The starting design is an antibody Fv that sits with its heavy-chain CDR3 against a helix and neighboring loops of the target, a DUF7848 domain-containing protein.

Target sequence: MSPRAVVRYVAHTVRHAPEGGITYEVFCSAYRCGAESGPQDAQEAAQDWALRHTGRTGHDLFRRVFTDHARVTRTDGPSHDPGRVGPGGGGRP

Starting design: VH: EVQLVESGGGLVQPGGSLRLSCAASGFTLEDSLIHWVRQAPGKGLEWVARINPDNGYARYADSVKGRFTISADTSKNTAYLQMNSLRAEDTAVYYCARQPYDSSYSLDNREYWGQGTLVTVSS VL: DIQMTQSPSSLSASVGDRVTITCRASQDLSSYINSDVAWYQQKPGKAPKLLIYWYDILESGVPSRFSGSGSGTDFTLTISSLQPEDFATYYCQQRSPRPSTFGQGTKVEIK

Residues are numbered sequentially along each chain; antibody residues are marked heavy or light, and all others belong to the target. Heavy CDR3 reaches from Arg32 to the stretch between His53 and His59, heavy CDR2 surrounds Glu36, and the light chain meets Tyr31, Arg32 and Arg63. All structures are computed, and the binding effects estimated from them have not been tested by experiment.

The first design makes heavy E30D and heavy S104I. Heavy Glu30 only grazes Arg56, while heavy Ser104 shares a backbone hydrogen bond with Thr57. Predicted affinity increases, and this design becomes the template, the best so far and the basis for comparison. Heavy Ile104 keeps the bond and rests against Gly58, and the salt bridge to Arg56 passes from heavy Asp31 to heavy Asp54. The added nonpolar contact may help, although the edits cannot be separated.

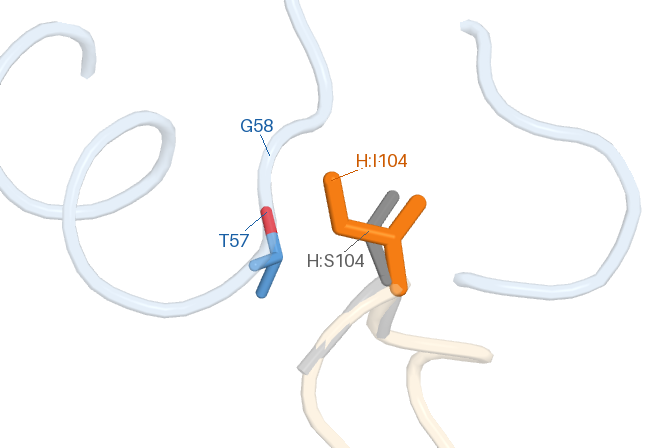
Heavy S104I beside Thr57 and Gly58, with the old side chain gray, the new one orange and target residues blue. Each close-up shows one of several predicted models, with close polar atoms joined by dashes; the text follows the consensus of the predictions, so the two can differ.

Heavy Y105I, light W54D and light I57Q replace a tyrosine lying across Arg56, Thr57 and Gly58 and two residues that flank Tyr31. The predicted effect is negative. The complex cannot be modeled reliably, so contacts offer no explanation.

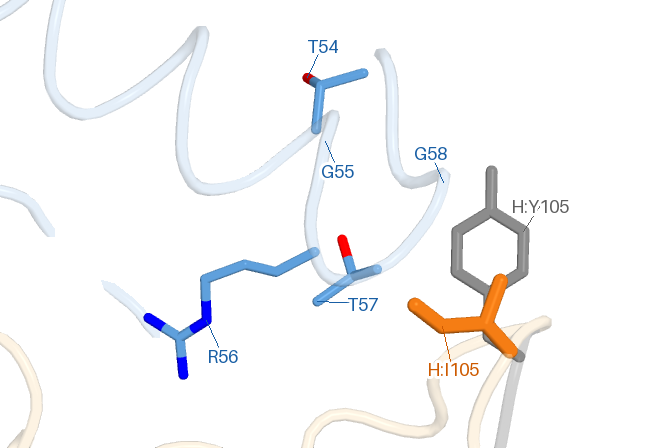
Heavy Y105I with the target segment from Thr54 to Gly58.

The next design pairs heavy N52Q with heavy Y101F. The asparagine hydrogen-bonds to the Glu36 backbone, and the tyrosine sits among Cys33, Ala35, His53 and Thr57. The predicted effect is positive, and both edits enter the template. Heavy Gln52 retains the bond and also presses against Ala35 and Glu36, while heavy Arg50 gains a bond to the Gly34 backbone. Heavy Phe101 keeps the tyrosine's contacts, suggesting that the hydroxyl is dispensable; glutamine's longer reach may supply the gain.

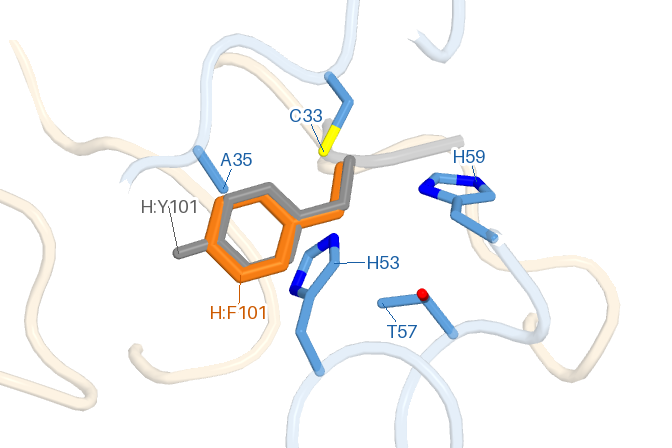
Heavy Y101F among Cys33, Ala35, His53, Thr57 and His59.

Heavy Q99Y changes a glutamine bonded to the Arg32 backbone, and heavy Y105Q changes the ring over Arg56 to Gly58. Predicted affinity decreases. Heavy Tyr99 finds no lasting partner, heavy Gln105 only brushes Gly55 and Arg56, and heavy Pro100 loses its packing with Arg32. Either the missing bond or the missing ring could be responsible.

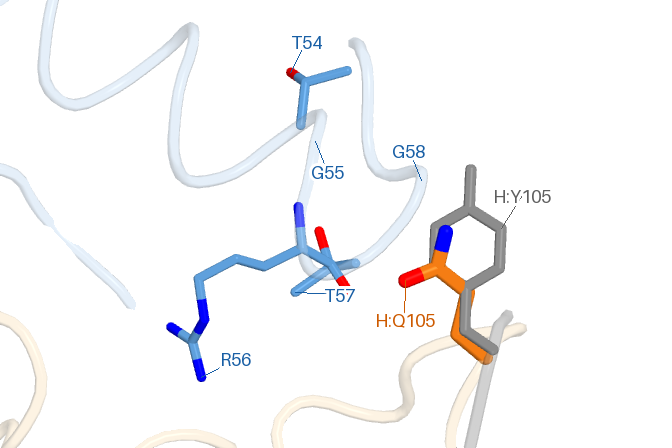
Heavy Y105Q with target residues Thr54 to Gly58.

Heavy Q52N shortens the residue against Ala35 and Glu36, while heavy Y105D again replaces the tyrosine over Arg56 to Gly58. The predicted effect is strongly negative. Heavy Asn52 keeps only its bond to the Glu36 backbone, heavy Asp105 makes no stable contact, and hydrogen bonds to Gly34, Trp49 and Arg56 disappear elsewhere. A short acid apparently cannot stand in for the broad ring, even near an arginine.

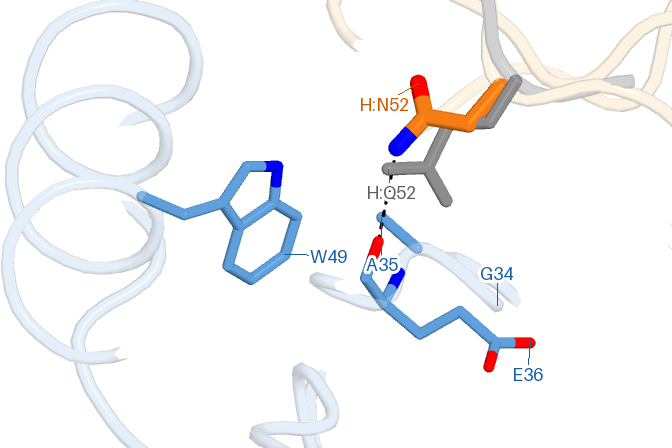
Heavy Q52N near Gly34, Ala35, Glu36 and Trp49.

Another design combines heavy R50F, heavy S103G and light P97K. The arginine pairs with Glu36 and bonds to Gly34, the serine bonds to the Arg56 and Thr57 backbone, and the proline touches Phe27. Predicted affinity decreases sharply. None of the replacements preserves these interactions, although light Arg98 takes over the links to Gly34 and Glu36. The lost serine bonds are one plausible cost, since glycine has no hydroxyl to offer.

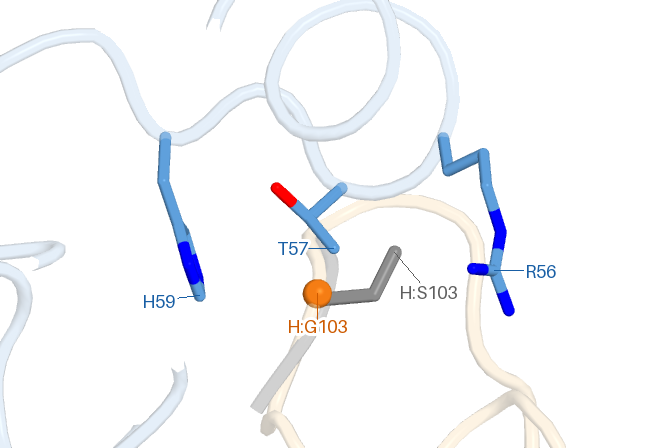
Heavy S103G beside Arg56, Thr57 and His59.

Heavy P100K, heavy F101Y and heavy S103L alter the proline against Arg32, the ring beside His53 and the same backbone-bonding serine. A large negative effect is predicted, and no dependable binding arrangement emerges. The restored tyrosine is tolerated in the starting design, so the lysine and leucine are the likelier causes.

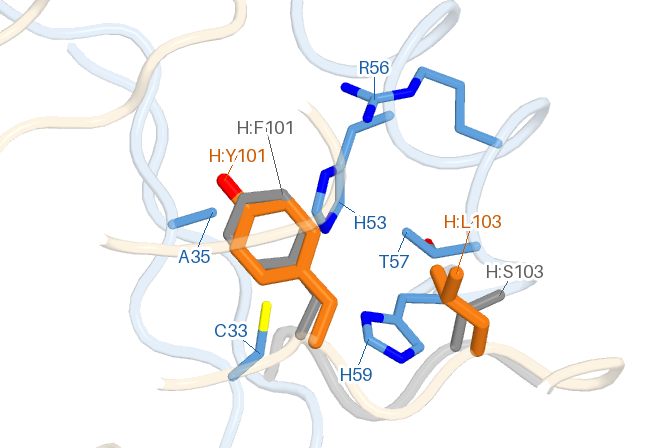
Heavy F101Y and heavy S103L with Cys33, Ala35, His53, Arg56, Thr57 and His59.

Heavy D102R comes with light S35G and light R95N. Heavy Asp102 forms a salt bridge with Arg32 and bonds to His59 through its own backbone; light Ser35 has no stable contact, and light Arg95 grazes Arg32. Predicted affinity increases, and the template takes all three edits. Heavy Arg102 keeps the backbone bond and lies against Arg32 despite their like charges, while the two light-chain replacements add no contact. Arg32 gains salt bridges to heavy Glu111 and light Asp36 and a hydrogen bond to light Tyr40. This rearranged network probably outweighs the repulsion.

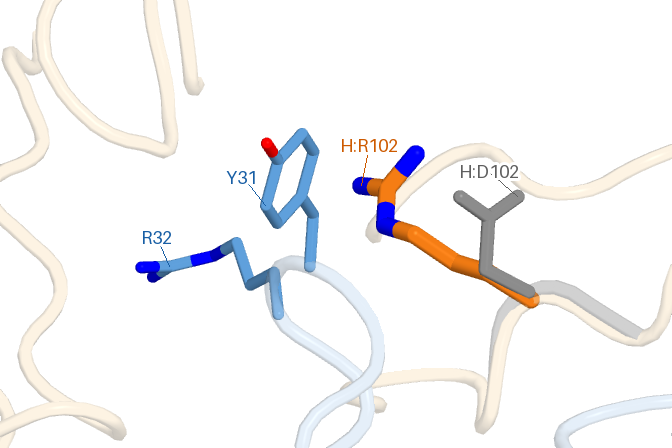
Heavy D102R next to Tyr31 and Arg32.

Heavy D54V replaces an acid paired with Arg56, and light N34D replaces an amide hydrogen-bonded to Ser29. Here the predicted effect is negative. Heavy Val54 has no lasting contact, while light Asp34 trades the Ser29 bond for a salt bridge with Arg63. The new charge pair seems not to repay those losses.

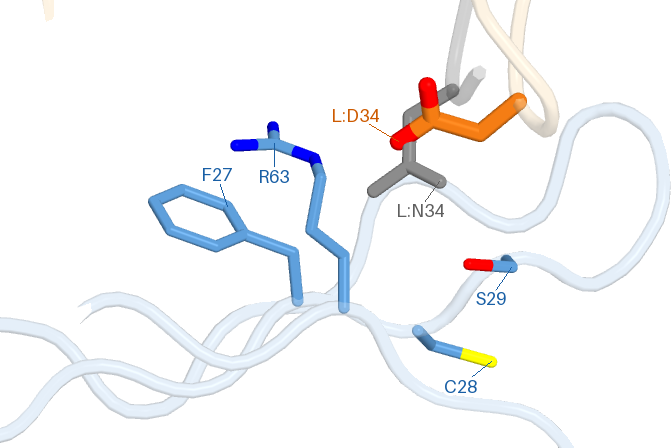
Light N34D with Phe27, Cys28, Ser29 and Arg63.

Heavy Q52W and light Y53N change the glutamine at Ala35 and Glu36 and a framework tyrosine against Arg32. Predicted affinity decreases substantially. Heavy Trp52 still touches Ala35 but lacks the Glu36 backbone bond, and light Asn53 stays against Arg32 while bonding to Tyr31. Contacts with Gly34, Thr57 and Arg63 are lost elsewhere, so the bulky indole may disturb the wider fit.

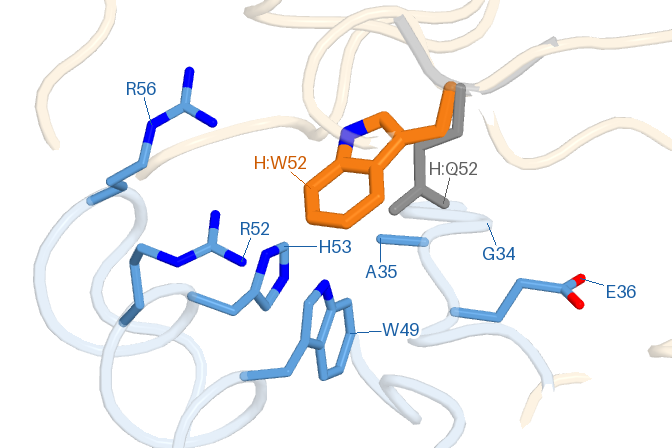
Heavy Q52W with Gly34 to Glu36, Trp49, Arg52, His53 and Arg56 of the target.

The next edits are heavy D30N, heavy N55R and heavy S103G. The aspartate's backbone bonds to Arg56, the asparagine bonds to the Glu36 and Ser37 backbone, and the serine to that of Arg56 and Thr57. The predicted effect is markedly negative. All these bonds vanish, and heavy Arg55 leans on Trp49 instead. Small polar side chains appear to suit the exposed target backbone.

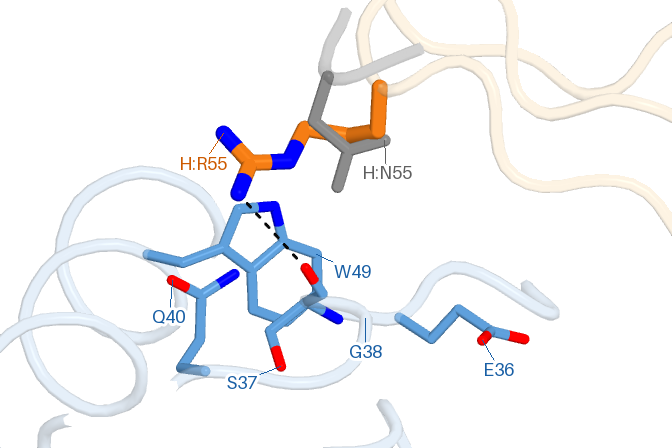
Heavy N55R near Glu36, Ser37, Gly38, Gln40 and Trp49.

Heavy P100I replaces a proline that now only skims Arg32 and Cys33, and light D36N replaces an acid paired with Arg32. The result is a large decrease in predicted affinity. Heavy Ile100 is as peripheral as the proline, and light Asn36 scarcely reaches Arg32. Losing the salt bridge is a likely cause, though the proline may also help shape its loop.

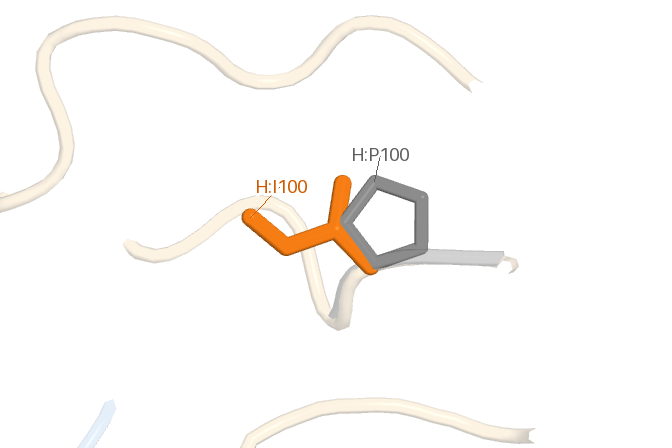
Heavy P100I, with no target residue near enough to be drawn.

Heavy N55D, heavy F101D and light N95T change the asparagine bonded to Glu36 and Ser37, the ring among Cys33, Ala35, His53 and Thr57, and a marginal neighbor of Arg32. Predicted affinity decreases steeply. Heavy Asp55 bonds to Trp49 instead, heavy Asp101 pairs with Arg56, and light Thr95 remains marginal. The new polar contacts probably cannot make up for the aromatic packing and backbone bonds.

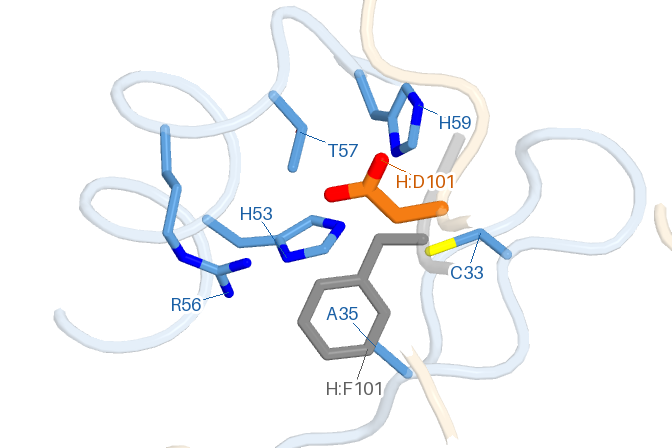
Heavy F101D among Cys33, Ala35, His53, Arg56, Thr57 and His59.

Heavy Y57V replaces a ring lying along Glu36, Gly38 and Pro39, and light Y32I replaces one with no stable target contact. The predicted effect is positive, and both edits join the template. Heavy Val57 touches only Glu36, and light Ile32 remains unengaged. Light Ile33 and light Pro97 settle against Phe27 and heavy Gln99 against Arg32, while heavy Arg50 releases Gly34 and Glu36. These mixed changes do not clearly explain the gain.

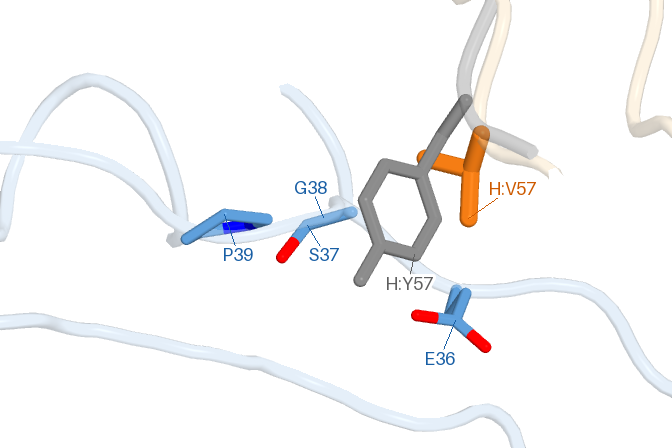
Heavy Y57V beside Glu36, Ser37, Gly38 and Pro39.

Heavy N55V, heavy Q99H and light W54Y alter the asparagine bonded to Glu36 and Ser37, the glutamine bonded to Arg32 and the tryptophan against Tyr31. Predicted affinity decreases. Heavy His99 and light Tyr54 preserve their predecessors' contacts, whereas heavy Val55 merely rests against Ser37. The valine side chain cannot hydrogen-bond, making it the most evident suspect.

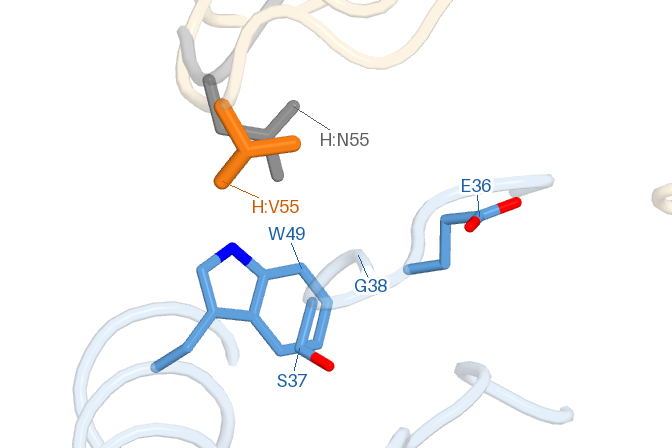
Heavy N55V with Glu36, Ser37, Gly38 and Trp49.

Heavy I104P and light D36Y replace the isoleucine at Thr57 and Gly58 and the aspartate paired with Arg32. A strongly negative effect is predicted. Heavy Pro104, which has no backbone amide hydrogen, loses the Thr57 bond, and light Tyr36 touches Arg32 without a salt bridge. Both losses may contribute.

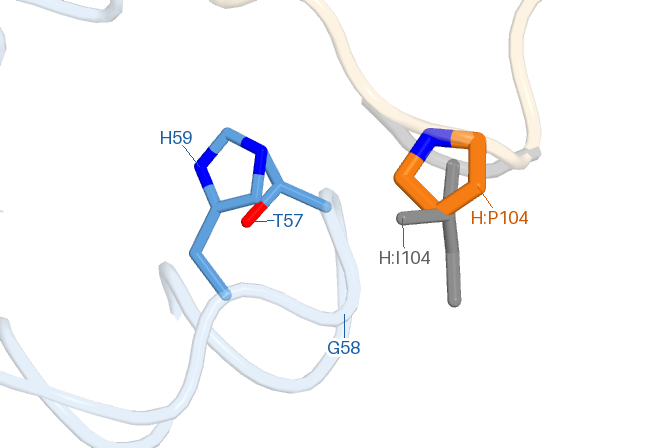
Heavy I104P beside Thr57, Gly58 and His59.

The best design overall is the template completed by heavy Y57V and light Y32I. It also carries heavy E30D, N52Q, Y101F, D102R and S104I and light S35G and R95N. Its interface is modeled with confidence, and its predicted affinity is far above that of the starting design.

Final design: VH: EVQLVESGGGLVQPGGSLRLSCAASGFTLDDSLIHWVRQAPGKGLEWVARIQPDNGVARYADSVKGRFTISADTSKNTAYLQMNSLRAEDTAVYYCARQPFRSIYSLDNREYWGQGTLVTVSS VL: DIQMTQSPSSLSASVGDRVTITCRASQDLSSIINGDVAWYQQKPGKAPKLLIYWYDILESGVPSRFSGSGSGTDFTLTISSLQPEDFATYYCQQNSPRPSTFGQGTKVEIK

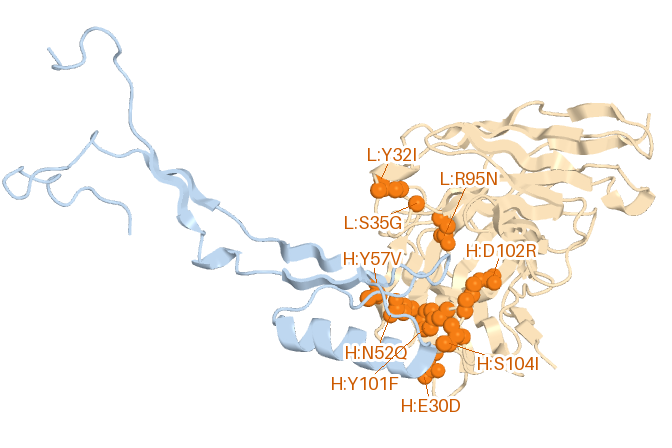
The whole final complex, with the target pale blue, the antibody pale orange and side chains that differ from the start as orange spheres.

Against this target, the predictions favor polar side chains that hydrogen-bond to exposed backbone: heavy Gln52 and heavy Asn55 along Glu36 and Ser37, heavy Gln99 at Arg32, and heavy Ser103 at Arg56 and Thr57. They favor an aromatic ring at heavy 101 among Cys33, Ala35, His53 and Thr57, another at heavy 105 over Arg56 to Gly58, and a nonpolar residue at heavy 104 that keeps its backbone bond. Acids suit the target's arginines, with light Asp36 and heavy Glu111 at Arg32 and heavy Asp30 and heavy Asp54 at Arg56, while valine suffices at heavy 57. Because every design combines edits, these preferences are inferences. The predictions argue against removing either ring, neutralizing light Asp36 or heavy Asp54, placing proline at heavy 104, and exchanging the backbone-bonding side chains for glycine or for bulky or nonpolar residues.